The target was a tail assembly chaperone, a type of protein that helps bacteriophages build their tails. Its binding site was a largely helical surface, where hydrophobic side chains lay among polar and charged ones, bordered by a short loop and the C-terminal end.

Target sequence: MSDSDINEMVGSLFKELLDSVRVPEPLEVAPGLVVSNPTKKQANELMKATTEEDAQRIIFGDQFDRAMDLFDPQPIQVWNAFMEKYNEHFFRK

Starting minibinder, 84 residues: SEEDDERLAAIVELAREMIEEVQGIPDSDEAIRALARRYVSRLRALRVNGFVLYYLLGIMANDYPEEMQEKIRRLPRFLVEELQ

All structures and binding effects here were computed, and experiments might show something different. Each mutant was made from the best design so far, called the template, and compared with it.

The D4Y mutation was predicted to spare affinity for the target. In the binder's first helix, aspartate and tyrosine alike only grazed target K48, so neither the charge nor the ring seemed to matter much. The starting design remained the template.

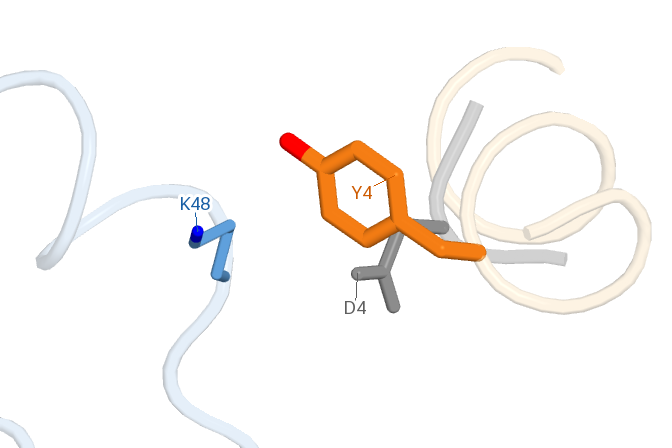
D4Y beside target K48, with the old side chain in gray, the new one in orange and the target in blue. Dashes in these pictures mark polar contacts in a single prediction; the discussion ignores those that don't recur across predictions.

Against the template, R7F came out far worse in the predictions. Binder R7, also in helix 1, had hydrogen-bonded to the backbone of target K48 and A49. Phenylalanine lay against target K48 and T50 but had no side-chain donor, which probably explained the loss. Binder R47 also lost contact with target T50.

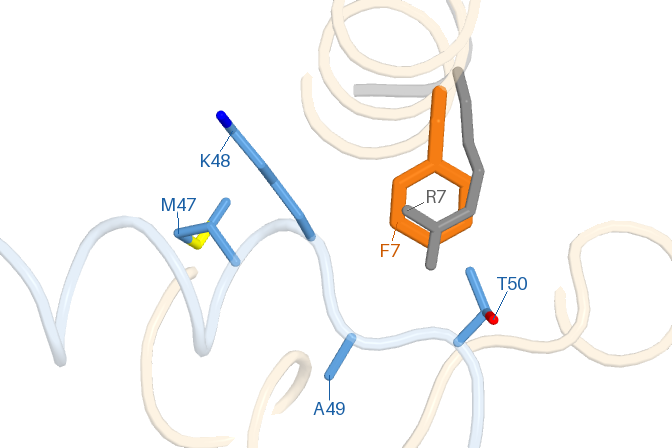
R7F with target M47, K48, A49 and T50.

The N49R form was predicted to grip the target far less tightly. From a binder loop, N49 had hydrogen-bonded to the backbone of target L46 and A49 and rested against E52 and A55. Arginine lay on target T50 and T51 instead, and the backbone bond from binder G50 to target E52 disappeared. The long, charged side chain apparently could not settle where asparagine had.

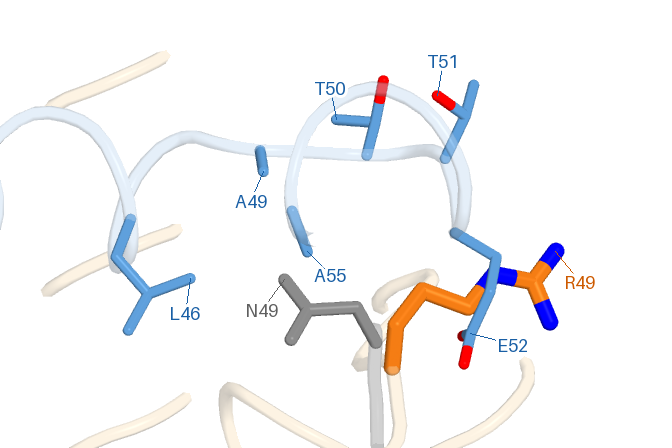
N49R with target L46, A49, T50, T51, E52 and A55.

What F51I did to modelled binding was reduce it sharply. Binder F51, in helix 3, had sat among target A55, I59, W79, M83 and Y86. Isoleucine kept most of these neighbors and added L46 and Q56, but no longer reached Y86. Hydrophobic character alone seemed insufficient in a shorter, branched side chain.

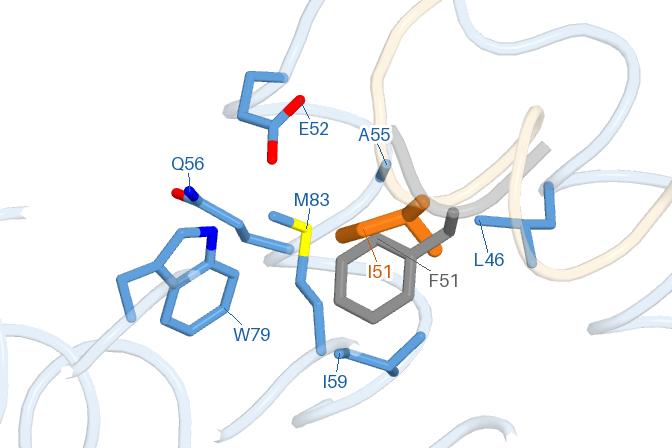
F51I among target L46, E52, A55, Q56, I59, W79 and M83.

With R7Q, predicted affinity went far down. Glutamine only brushed target T50, and the bonds to the backbone of target K48 and A49 were gone. Although glutamine can donate hydrogen bonds, it probably lacked the reach or charge that suited arginine to these carbonyls.

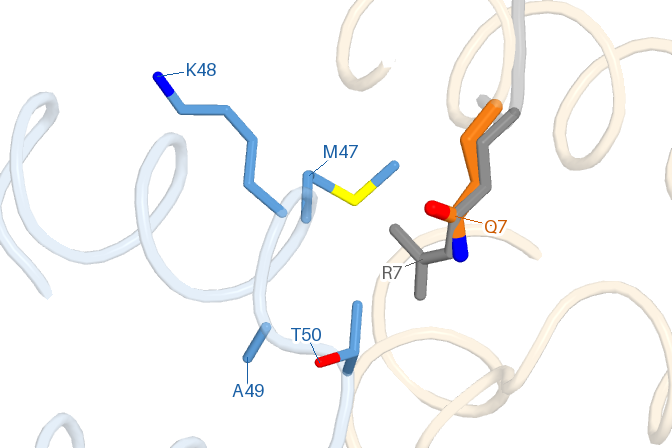
R7Q near target M47, K48, A49 and T50.

N49K appeared to impair binding in the model. Lysine ran along target T50, T51 and E52, giving up asparagine's backbone bonds and its contact with target A55. A positive charge near target E52 was apparently not enough to compensate.

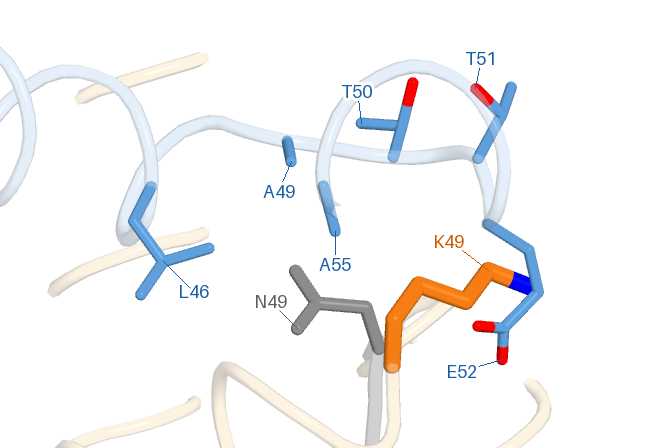
N49K with target L46, A49, T50, T51, E52 and A55.

The N49M mutation left predicted affinity about the same and was not kept. Methionine also gave up the backbone bonds, but it lay against target A49, T50, T51, E52 and A55, while binder N62 gained bonds to the backbone of target F91 and K93. These contacts may have offset a loss that lysine and arginine could not.

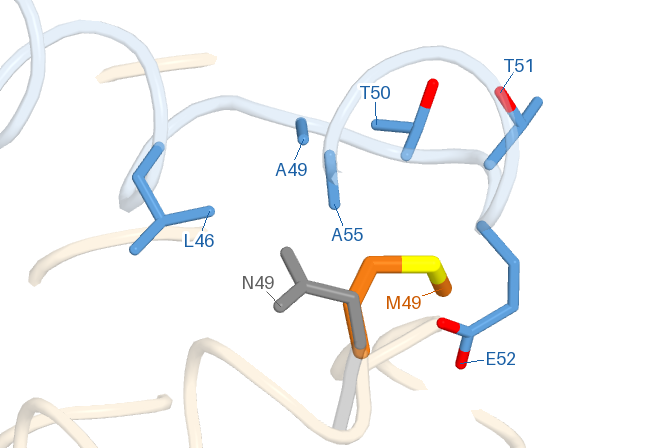
N49M with target L46, A49, T50, T51, E52 and A55.

Compared with the template, Y54K was computed to be far worse. Binder Y54, in helix 3, had covered target M83, E84 and N87, its broad ring well suited to lying along a helix. The lysine mutant could not be placed reliably, so its contacts offered no explanation.

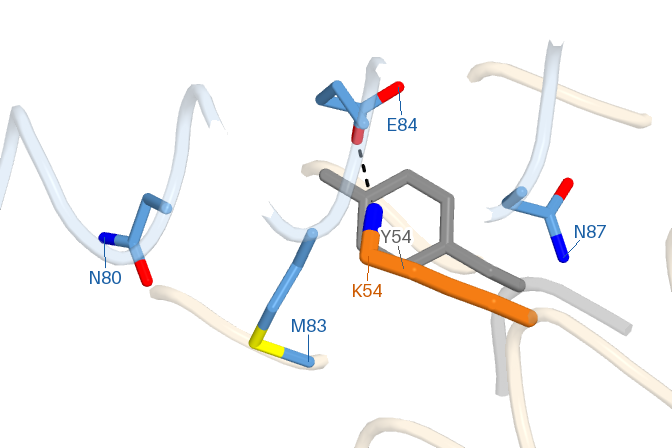
Y54K with target N80, M83, E84 and N87.

The Y54N form was expected to hold the target less tightly. The small asparagine retained only target N87 of tyrosine's partners. Binder F51 also left target A55, I59 and W79 and met F91, suggesting that the ring at binder position 54 helped keep its neighbor seated.

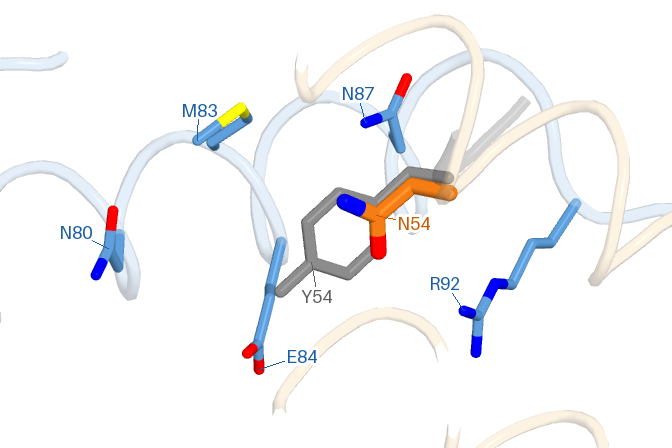
Y54N with target N80, M83, E84, N87 and R92.

E3D did essentially nothing to predicted binding. Neither glutamate nor aspartate at this position in binder helix 1 made a lasting contact with the target, and the template stayed as it was.

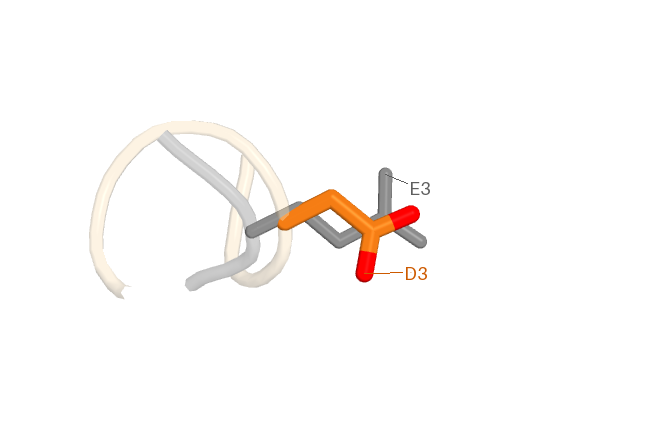
E3D on the binder, with no target residue near enough to draw.

With Y55M, predicted affinity went up, and the mutant became the template. Tyrosine in binder helix 3 had touched target M47 and F91; methionine kept both and also reached A43 and L46. Its flexible, nonpolar chain probably fitted this hydrophobic patch better than a rigid ring. Elsewhere, binder N62 gained bonds to the backbone of target F91 and K93, and binder R7 switched a backbone bond from target K48 to M47.

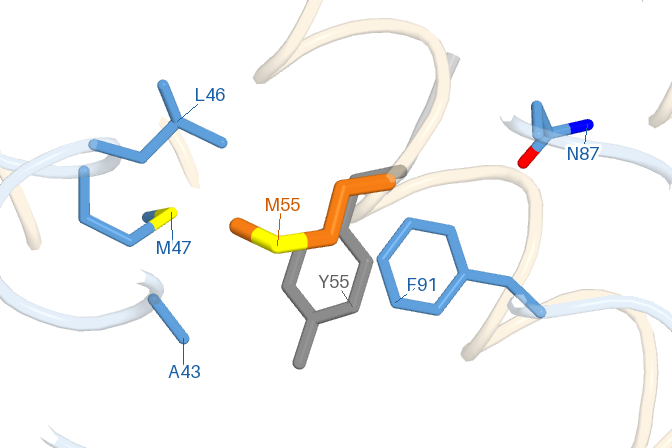
Y55M among target A43, L46, M47, N87 and F91.

E81T appeared to have no effect on computed binding and was not carried forward. In binder helix 4, both side chains merely skimmed target N80, so there was probably little to gain or lose.

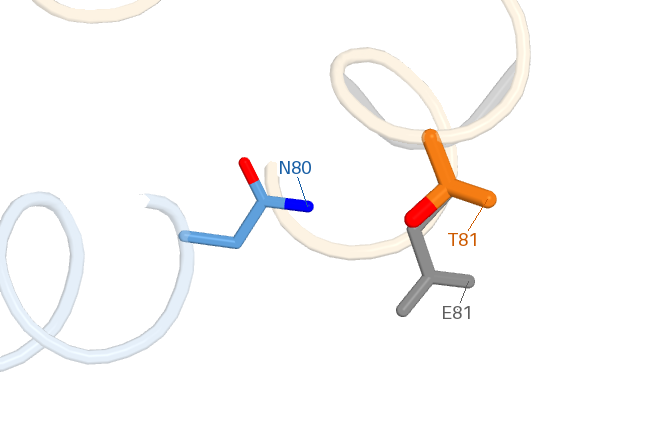
E81T beside target N80.

The F51Y mutation severely compromised predicted affinity. In this template, binder F51 had contacted target I59, W79, F82, M83 and Y86. Tyrosine exchanged F82 and Y86 for target A55 and Q56. Its hydroxyl was probably hard to accommodate in such nonpolar surroundings, and like isoleucine it ended up away from target Y86.

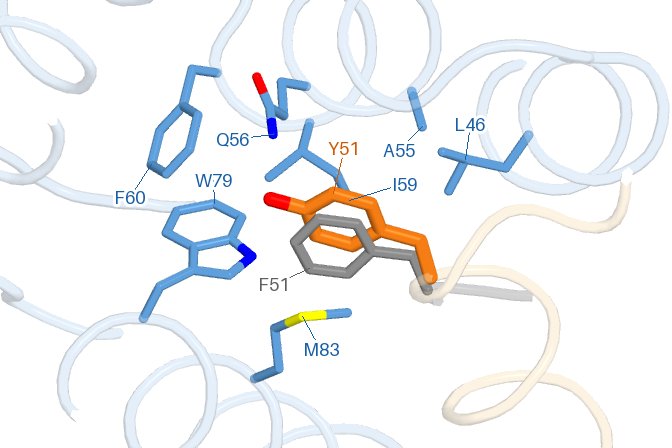
F51Y among target L46, A55, Q56, I59, F60, W79 and M83.

Set against the template, V52Y was predicted to be better, making Y55M+V52Y the new template. At this position in binder helix 3, valine and tyrosine both lay against target L46 and M47. Binder N49 lost contact with target E52, and binder M55 with target M47. The larger ring may have covered its partners more fully, but the contacts alone did not explain the gain.

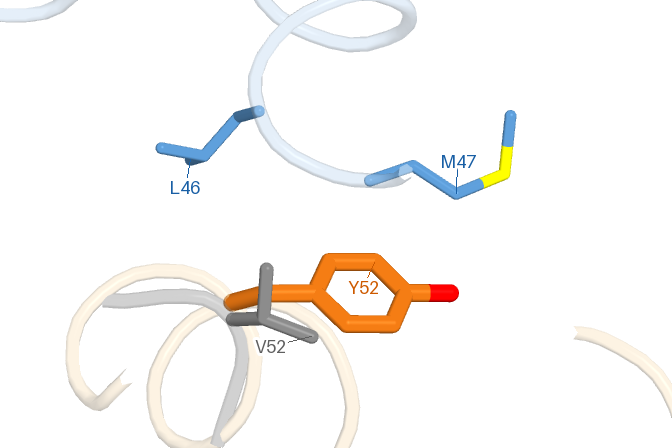
V52Y beside target L46 and M47.

The M55Y form, which restored the starting residue, was predicted to grip less tightly. Methionine had touched target A43, L46 and F91, whereas tyrosine reached only F91. Binder I59 lost its contact with target F91, and binder N62 its bonds to the target backbone. The preference for methionine thus held with binder Y52 present.

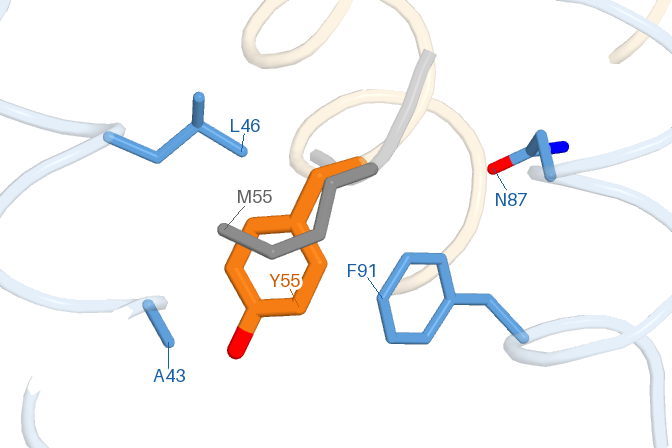
M55Y with target A43, L46, N87 and F91.

What N49R did on the updated template was again to reduce modelled binding greatly. Arginine bonded to the backbone of target T50 and lay along T50, T51 and E52, but lost asparagine's links to L46, A49 and A55. Binder G50 kept its bond this time, which pointed to the side-chain exchange itself as the likelier cause in both mutants.

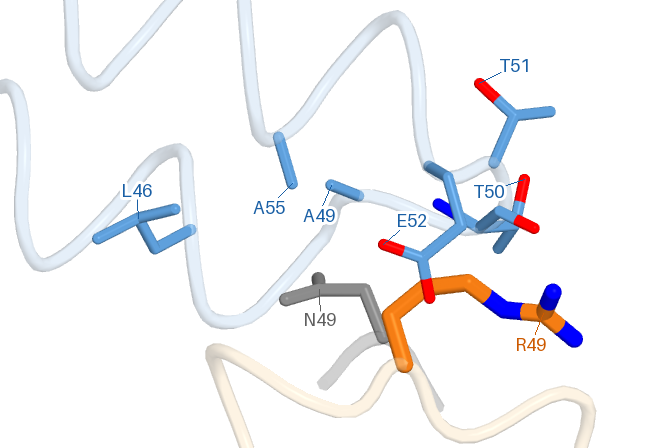
N49R with target L46, A49, T50, T51, E52 and A55.

With Y54R, expected affinity dropped steeply. Arginine still touched target M83 and N87, but the contact with E84 and a backbone hydrogen bond to N87 were lost, and binder V80 came away from target M83. Despite its charge, arginine formed no salt bridge with target E84. This surface seemed to prefer an aromatic ring.

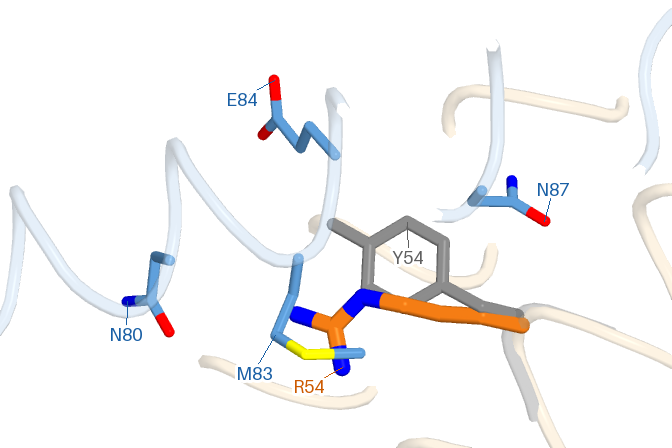
Y54R with target N80, M83, E84 and N87.

F51M appeared to leave predicted binding unchanged, so phenylalanine stayed. Methionine gave up target W79 and F82 but held on to L46, I59, M83 and Y86. Unlike isoleucine and tyrosine, it preserved the contact with target Y86, suggesting that nonpolar reach in that direction mattered more than aromaticity.

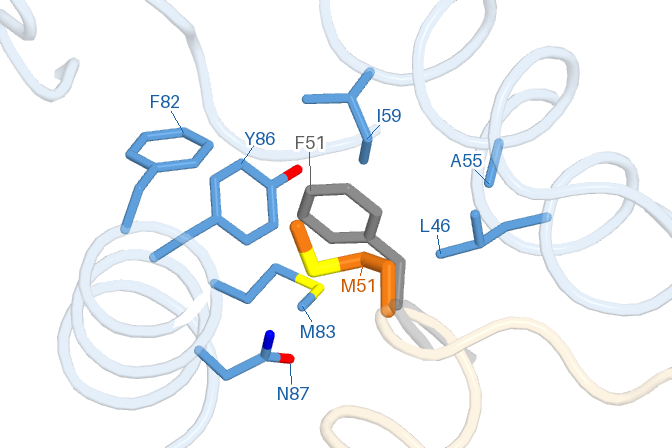
F51M among target L46, A55, I59, F82, M83, Y86 and N87.

The M55L mutation compromised computed affinity. Leucine kept target A43 and F91 but lost L46. As with tyrosine, the contact from binder I59 to target F91 and the bonds from binder N62 to the target backbone disappeared. The patch probably needed methionine's longer, unbranched shape.

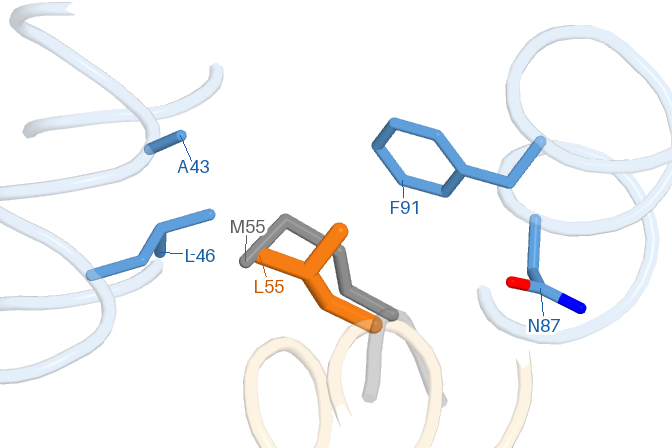
M55L with target A43, L46, N87 and F91.

The best design overall was V52Y+Y55M, which was predicted to bind far better than the start and had a confidently modelled interface.

Final sequence: SEEDDERLAAIVELAREMIEEVQGIPDSDEAIRALARRYVSRLRALRVNGFYLYMLLGIMANDYPEEMQEKIRRLPRFLVEELQ

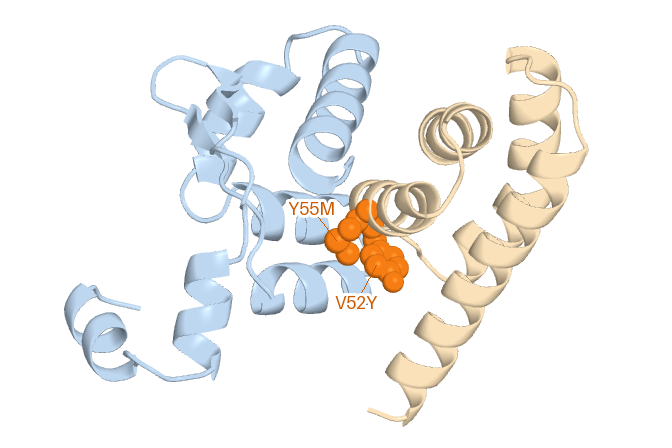
The final complex, with the target in pale blue, the binder in pale orange and the V52Y and Y55M side chains as orange spheres.

For this target, the predictions favored a hydrophobic face on binder helix 3, ringed by hydrogen bonds to the target backbone. Binder position 51 needed phenylalanine or methionine, reaching target I59, M83 and Y86. Tyrosine did best at binder position 52, over target L46 and M47, and at 54, along target M83, E84 and N87. Binder position 55 preferred flexible methionine against target A43, L46 and F91.

Around that core, the predictions favored binder R7 and N49 as donors to the target backbone between L46 and A49, with methionine tolerated in place of N49. The final model also paired binder N62 with the target's C-terminal backbone, and showed salt bridges from binder E70 to target R92 and from binder R77 to target E84, though none of these binder residues was mutated. The changes tried at binder positions 3, 4 and 81 made little difference. The substitutions to avoid in the binder, by these predictions, were phenylalanine or glutamine at 7, a positive charge at 49 or 54, asparagine at 54, isoleucine or tyrosine at 51, and leucine or tyrosine at 55.